# Substitutions in a minibinder against a bacterial coiled-coil protein

The starting design was a 79-residue helical minibinder, modelled against a coiled coil domain-containing protein from a Gammaproteobacteria bacterium.

Target: MTDDRLEDLIDSLKTQRDELRVQMHPAKAEIRDEWEEIEKKWAHAEARFEEIRDQTRETADDVRQAAHVVAEELNEAFLRIRDRL

Starting design: HRERERERERERRRESRRERFFIFYRLFEELKRLIERHPGASVEEIRRAFERLAAESGVPPEVAAPLFELFYDVLSLSR

The two are predicted to dock like this:
């Protein structure tokens, strides 16, 4: 019942977050401020993704689709930041 | 025969997940708009509006509630 696409996306986001953290040091303050807000959203989402991982019922599938929506939104936000660096 | 039935069932599940993804994505965007348009609204006011939108999309309250919790948690952090 595990959605492998969601897990792959989450793993990709973890890697991107780590890469972006390093790149923020020389970035302009405006970009660093925007990244800080996105990283807060990621931290909350990551905690929820961990809670969702163990669910196997039909209701859990709906929550997993909601998590996928959030993960896609974060992915777009990470890409937007990366493109501005 | 049984393998074909399993394959058709897996395909129906994928289509159902894709359909739910689109519905939930629309609800996520609607919630984002609710928050933006009502900066002084309480969490409960936004929740009620979201649950109404979810019901209009065929999402029952027992599903809408956990959707709201995840979506609102993420969307409200920058306020």
């Amino acid at each position: 019942m595990t959605d492998d696409r969601l897990e792959d996306l989450i793993d990709s986001l973890k890697t991107q977050r780590d890469e972006l953290r390093v790149q923020m040091h020389p970035a302009k303050a405006e970009i660093r401020d925007e990244w800080e807000e996105i990283e807060k959203k990621w931290a909350h989402a990551e905690a929820r993704f961990e809670e969702i991982r163990d669910q196997t019922r039909e209701t859990a599938d709906d929550v997993r689709q909601a998590a996928h929506v959030v993960a896609e939104e974060l992915n777009e936000a990470f890409l937007r930041i990366r493109d501005r660096l | 025969h049984r393998e074909r039935e399993r394959e058709r069932e897996r395909e129906r599940r994928r289509e159902s997940r894709r359909e739910r993804f689109f519905i939930f994505y629309r609800l996520f965007e609607e919630l984002k708009r609710l928050i933006e348009r009502h900066p002084g609204a309480s969490v409960e006011e936004i929740r009620r509006a979201f649950e109404r939108l979810a019901a209009e999309s065929g999402v029952p309250p027992e599903v809408a509630a956990p959707l709201f919790e995840l979506f609102y948690d993420v969307l409200s952090l920058s306020r």

The binder sat on the target's helices using its own helices 1 and 3. From helix 1, Phe21, Phe24, Tyr25 and Phe28 covered the target from Asp62 to Glu73, flanked by salt bridges from Arg20 to target Asp62 and from Lys32 to target Glu73. From helix 3, Leu67, Leu70, Phe71 and Val74 met a nonpolar patch that included target Ala66, Ala67 and Val70. Farther along, binder Asp73 hydrogen-bonded to target His44, and binder Leu77 rested against target Lys41 and His44.

All structures and binding outcomes here were computed, and none was measured. Each mutant was made from, and compared with, the best binder so far, called the template.

1. Changing arginine 20 to tyrosine and phenylalanine 21 to leucine was predicted to impair binding. Tyr20 still touched target Asp62 but could not form the salt bridge, while Leu21 met target Gln65 instead of His68 and Val69. Either loss on helix 1 could have been responsible.

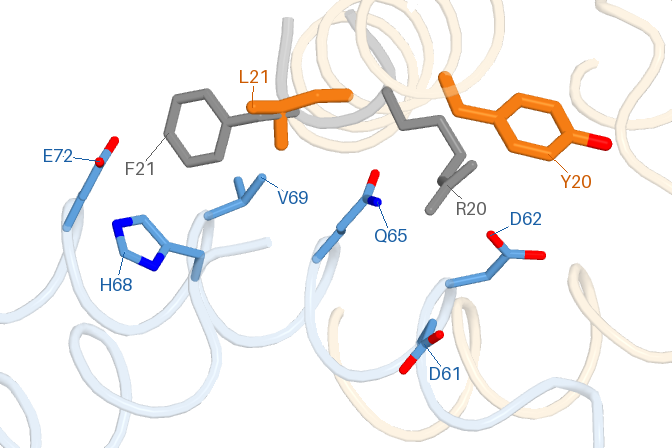
Arginine 20 to tyrosine and phenylalanine 21 to leucine, with old side chains gray, new ones orange, and target residues including Asp62, Gln65, His68 and Val69 blue. Here and below, any dashes link polar atoms that lie close in one sampled model; the text goes by what most predictions agree on, which may be fewer bonds.

2. The substitution of leucine 70 to arginine was predicted to impair binding severely. Leucine had reached from helix 3 to target Arg48, Ala66, Ala67 and Val70, and the mutant could not be placed reliably. A positive charge probably suited neither the nonpolar patch nor the neighbouring arginine.

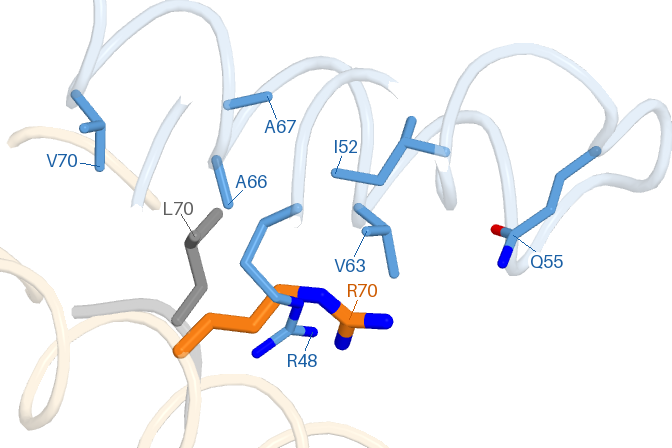
Leucine 70 to arginine, laid onto the earlier pose near target Arg48, Ala66, Ala67 and Val70.

3. Glutamate 69 to glutamine, with serine 78 to arginine, left predicted binding about the same. The old residues only grazed target Arg48 and Lys41, respectively, and the new ones found no lasting partner.

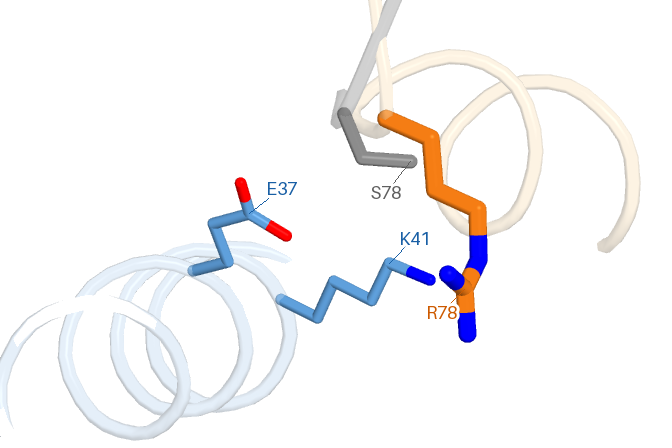
Serine 78 to arginine, beside target Glu37 and Lys41.

4. On helix 1, isoleucine 23 to arginine was predicted to improve binding, and this mutant became the template. Neither side chain touched the target consistently, so the contacts did not explain the gain.

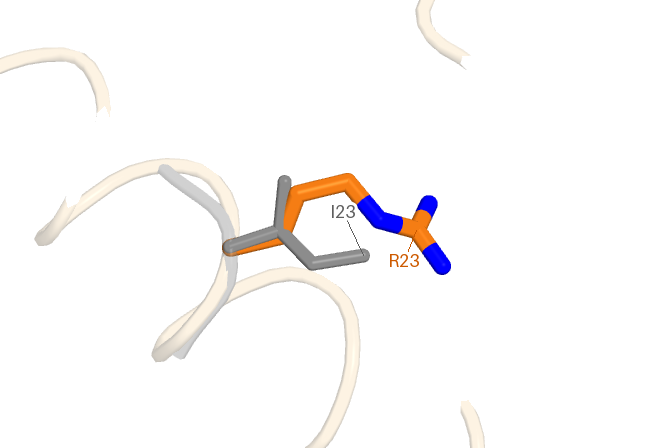
Isoleucine 23 to arginine, with no target residue close enough to draw.

5. Aspartate 73 to proline, late in helix 3, was predicted to improve binding and was carried forward. In the current template, aspartate only brushed target His44 and Arg48, whereas proline settled against His44. Binder Leu77 also gained contact with target Lys40, although binder Lys32 lost its salt bridge. Proline often distorts helices, so a local adjustment may have helped, but the cause remained uncertain.

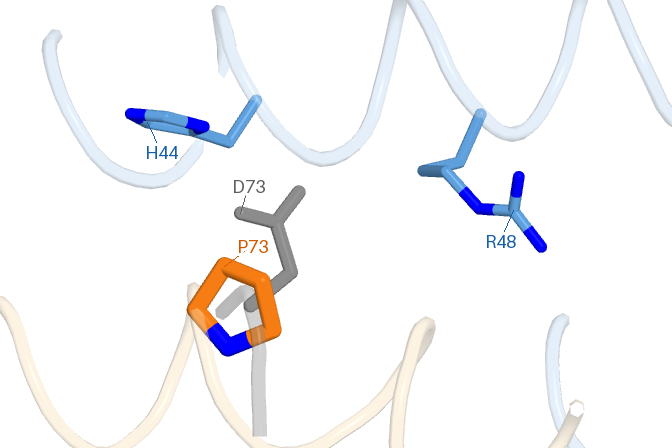
Aspartate 73 to proline, beside target His44 and Arg48.

6. Together, phenylalanine 21 to tyrosine and leucine 77 to valine were predicted to improve binding, and both entered the template. Tyr21 kept a ring against target His68 and Val69 and added Gln65. In the terminal loop, the shorter Val77 held target Lys40 and Lys41 but let go of His44. Binder Arg17 gained a backbone hydrogen bond with target Gln65, and binder Phe28 and Val74 reached target Val70 and Lys41, respectively. The benefit could not be assigned to either substitution alone.

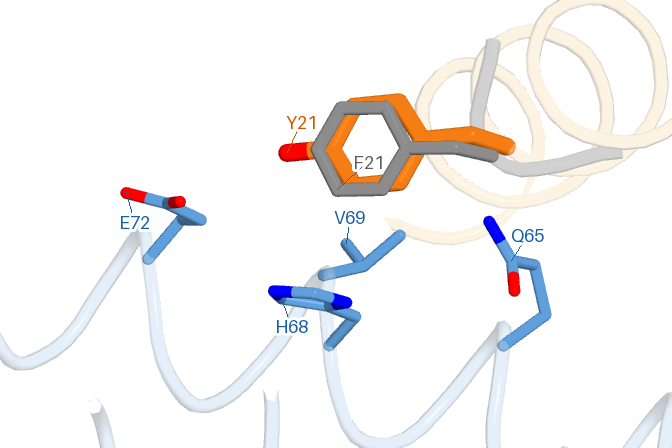
Phenylalanine 21 to tyrosine, near target Gln65, His68, Val69 and Glu72.

7. Changing leucine 70 to tyrosine was predicted to impair binding greatly. Tyrosine met the same target residues, but elsewhere binder Arg17 lost its hydrogen bond, and binder Phe28 and Val63 parted from target Val70 and Asp62. New contacts, including a salt bridge from binder Arg20 to target Asp61, did not compensate. The larger, more polar side chain may have fitted poorly and shifted the surrounding interface.

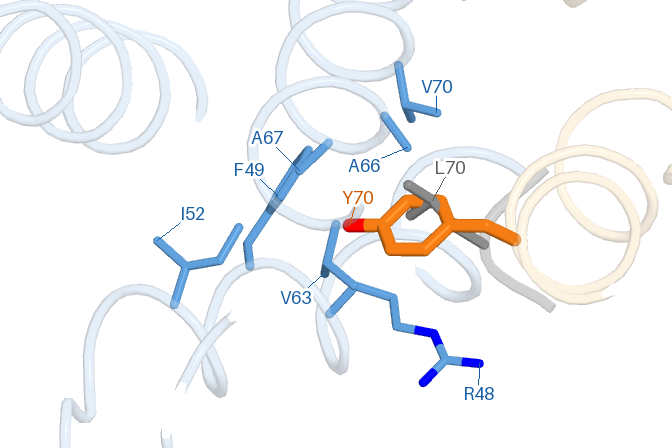
Leucine 70 to tyrosine, among target Arg48, Ala66, Ala67 and Val70.

8. A mutant combining tyrosine 21 to serine and phenylalanine 24 to methionine was predicted to impair binding. Serine gave up target His68 and Val69 and scarcely reached Gln65, while methionine retained target Asp62, Gln65 and Ala66. Removing two broad rings plausibly cost more than a new salt bridge from binder Arg23 to target Asp62 returned.

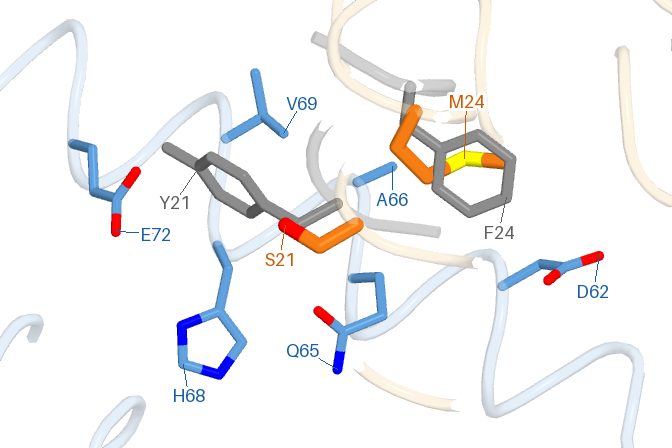
Tyrosine 21 to serine and phenylalanine 24 to methionine, facing target Asp62, Gln65, Ala66, His68 and Val69.

9. Glutamate 29 to leucine made little difference to predicted binding. It removed a negative charge on helix 1 close to target Glu73, but leucine made no stable contact. The apparent repulsion was probably mild.

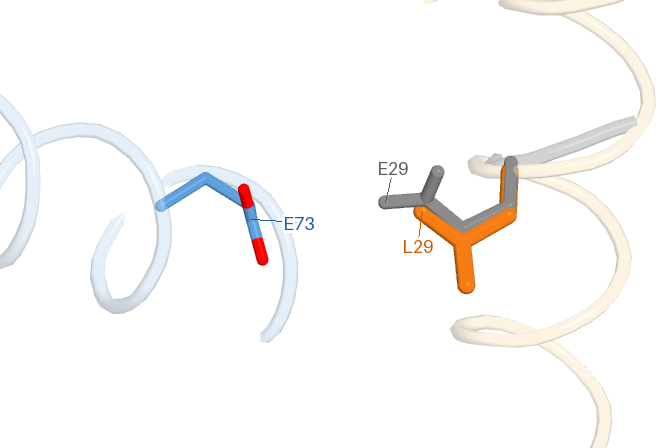
Glutamate 29 to leucine, near target Glu73.

10. With glutamate 62 to aspartate, predicted binding held steady. Both acids only skimmed target Thr59 from helix 3, and a new contact between binder Val63 and that threonine brought no evident benefit.

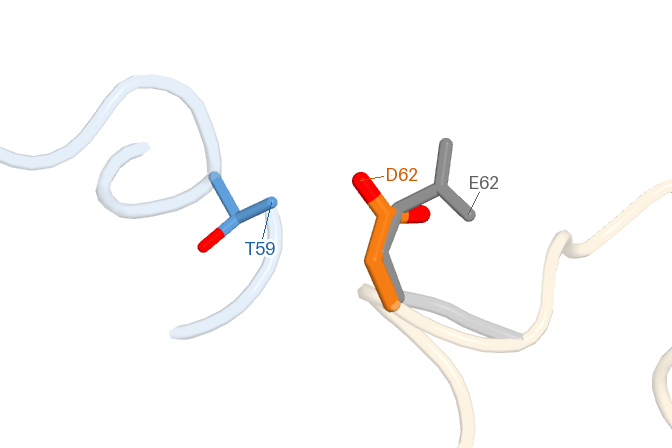
Glutamate 62 to aspartate, near target Thr59.

11. Glutamate 62 to glutamine had essentially no effect on predicted binding. The neutral amide made the same marginal contact with target Thr59, suggesting that the charge contributed little.

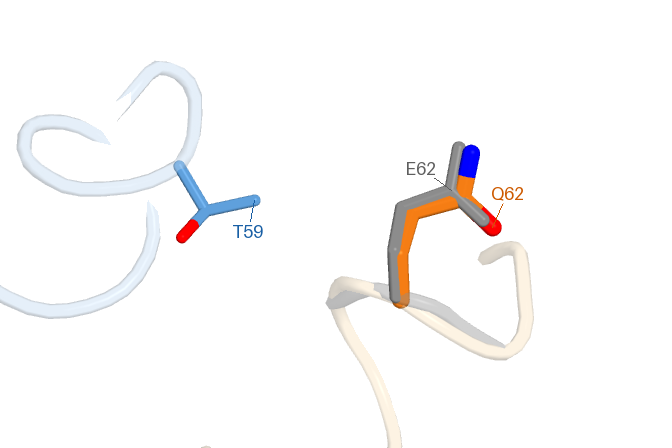
Glutamate 62 to glutamine, near target Thr59.

12. Changing glutamate 29 to arginine left modelled binding roughly where it was. Reversing the charge could in principle have attracted target Glu73, but no lasting salt bridge formed.

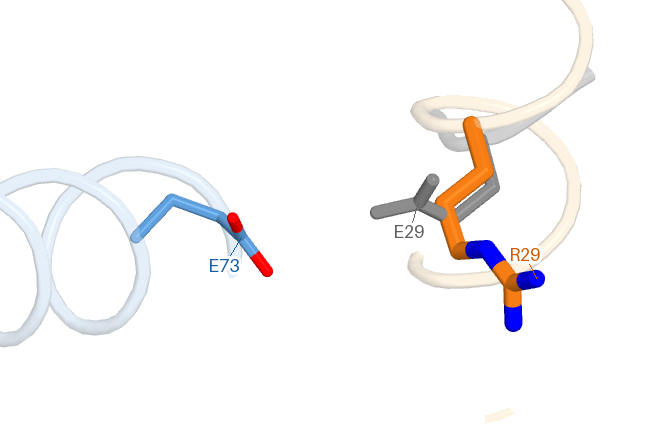
Glutamate 29 to arginine, near target Glu73.

13. Glutamate 62 to lysine, paired with serine 78 to glutamate, was predicted to be about neutral for binding. Lys62 formed a salt bridge with target Glu58, and Glu78 formed one with target Lys41. However, serine's hydrogen bond to target Glu37 gave way to a close approach of like charges. These effects may have cancelled, or such peripheral bridges may have been worth little.

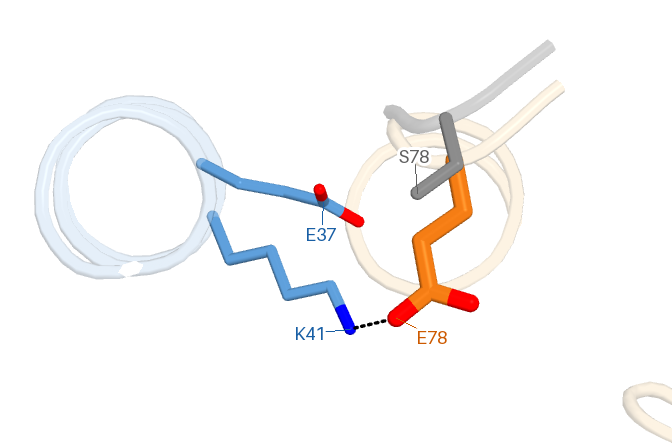
Serine 78 to glutamate, beside target Glu37 and Lys41.

14. The substitution of proline 73 to alanine was predicted to impair binding. Packing against target His44 was replaced by a backbone hydrogen bond, and binder Val77 also reached that histidine. Alanine's methyl group may have been too small to replace the lost side-chain contact.

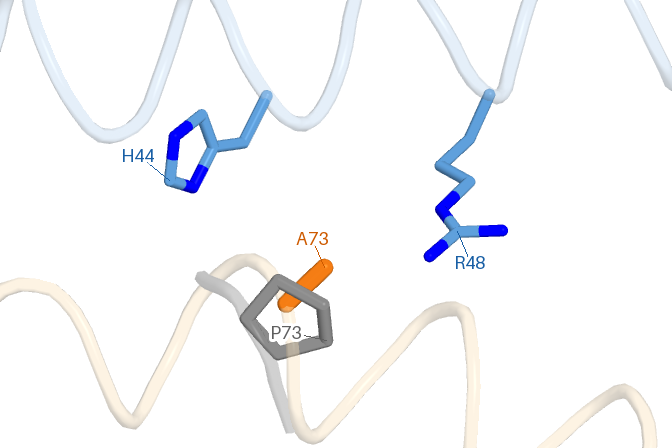
Proline 73 to alanine, beside target His44 and Arg48.

15. Phenylalanine 71 to leucine, with valine 77 to glutamate, was predicted to impair binding sharply. No dependable pose emerged. Phe71 had covered target Ala66 and Val70, and Val77 had leaned on target Lys40 and Lys41. Although an acid beside lysines looked attractive, lost nonpolar packing at either position could have outweighed it.

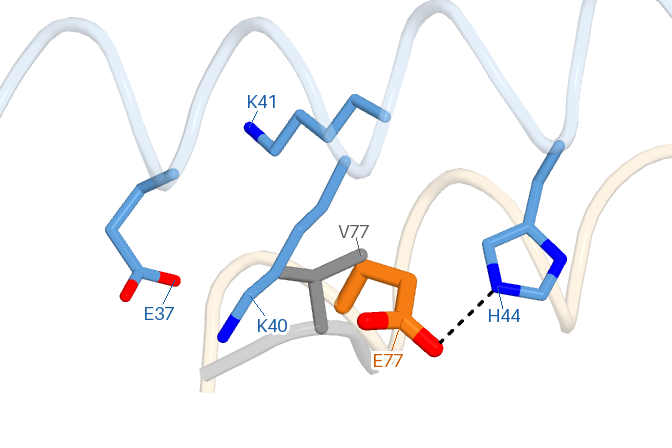
Valine 77 to glutamate, near target Glu37, Lys40, Lys41 and His44.

16. Combining phenylalanine 24 to isoleucine with tyrosine 25 to methionine was predicted to impair binding. Ile24 kept the same target partners, but Met25 hardly reached target Val69, where tyrosine had rested. Binder Arg17 also lost its hydrogen bond, and binder Phe28 left target Val70. The aliphatic pair apparently covered this face less well than the rings.

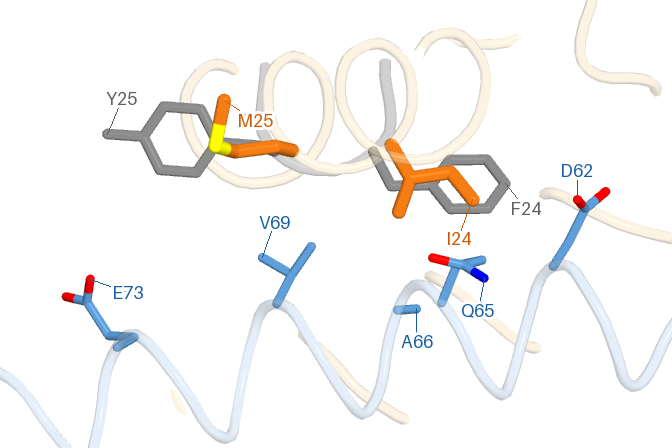
Phenylalanine 24 to isoleucine and tyrosine 25 to methionine, facing target Asp62, Gln65, Ala66 and Val69.

17. Arginine 20 to alanine plus leucine 70 to alanine was predicted to impair binding heavily, leaving no trustworthy bound arrangement. The mutant lacked both the charge that paired with target Asp62 and the bulk that covered target Ala66, Ala67 and Val70. Earlier mutants made position 70 a likely contributor, but this pair did not isolate it.

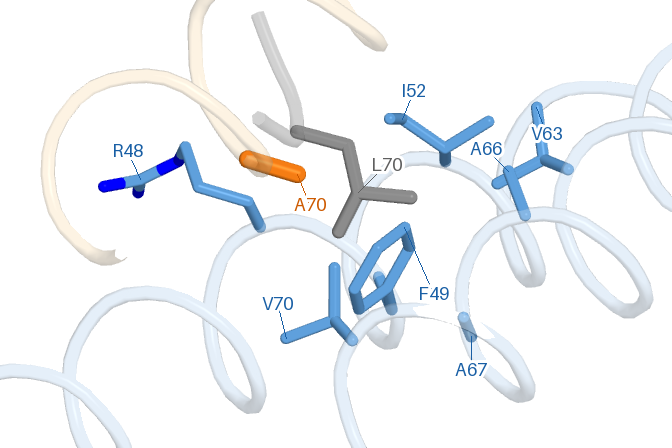
Leucine 70 to alanine, among target Arg48, Ala66, Ala67 and Val70.

18. After glutamate 62 to glutamine and proline 73 to aspartate, predicted binding was about unchanged, and the template stayed. Gln62 remained at the fringe of target Thr59. This time aspartate packed against target His44 and Arg48, with a hydrogen bond to the first and a salt bridge to the second. That fuller engagement may explain why it kept pace with proline here, unlike in mutant 5.

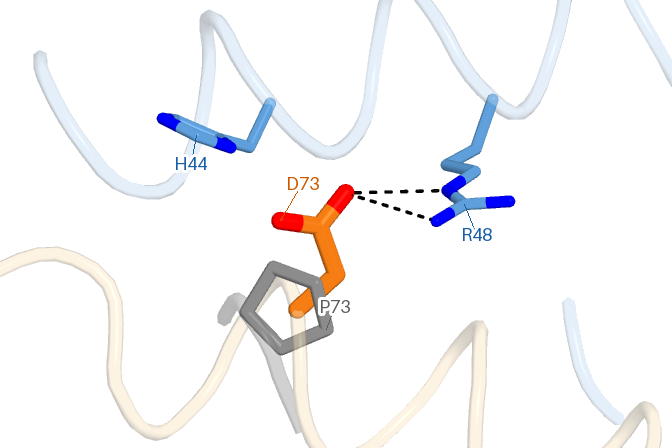
Proline 73 to aspartate, beside target His44 and Arg48.

The best design overall was mutant 6, predicted to bind far better than the start. It carried phenylalanine 21 to tyrosine, isoleucine 23 to arginine, aspartate 73 to proline and leucine 77 to valine.

Final design: HRERERERERERRRESRRERYFRFYRLFEELKRLIERHPGASVEEIRRAFERLAAESGVPPEVAAPLFELFYPVLSVSR

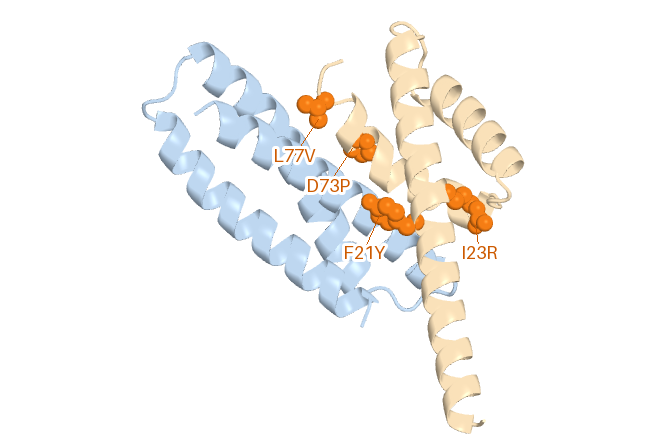
The final complex, with the target pale blue, the binder pale orange, and side chains that differ from the start as orange spheres.

For this target, the predictions favored a closely fitted nonpolar face over target Ala66, Ala67, Val69 and Val70. The clearest preference was leucine at binder position 70, supported by Phe71 and aromatic rings at 21, 24 and 25, although those rings were only changed in double mutants. Around that core, the favored design paired binder Arg20 with target Asp62 and set binder Val77 against target Lys40 and Lys41. Binder position 73 did best with a side chain that engaged target His44, either proline or a well-placed aspartate, and binder Arg23 helped for reasons that stayed unclear.

The predictions argued against charge or extra bulk at binder position 70, alanine at 73, and trimming the aromatic face. They offered little reward for adjusting charges at binder positions 29, 62, 69 and 78, even when new salt bridges appeared.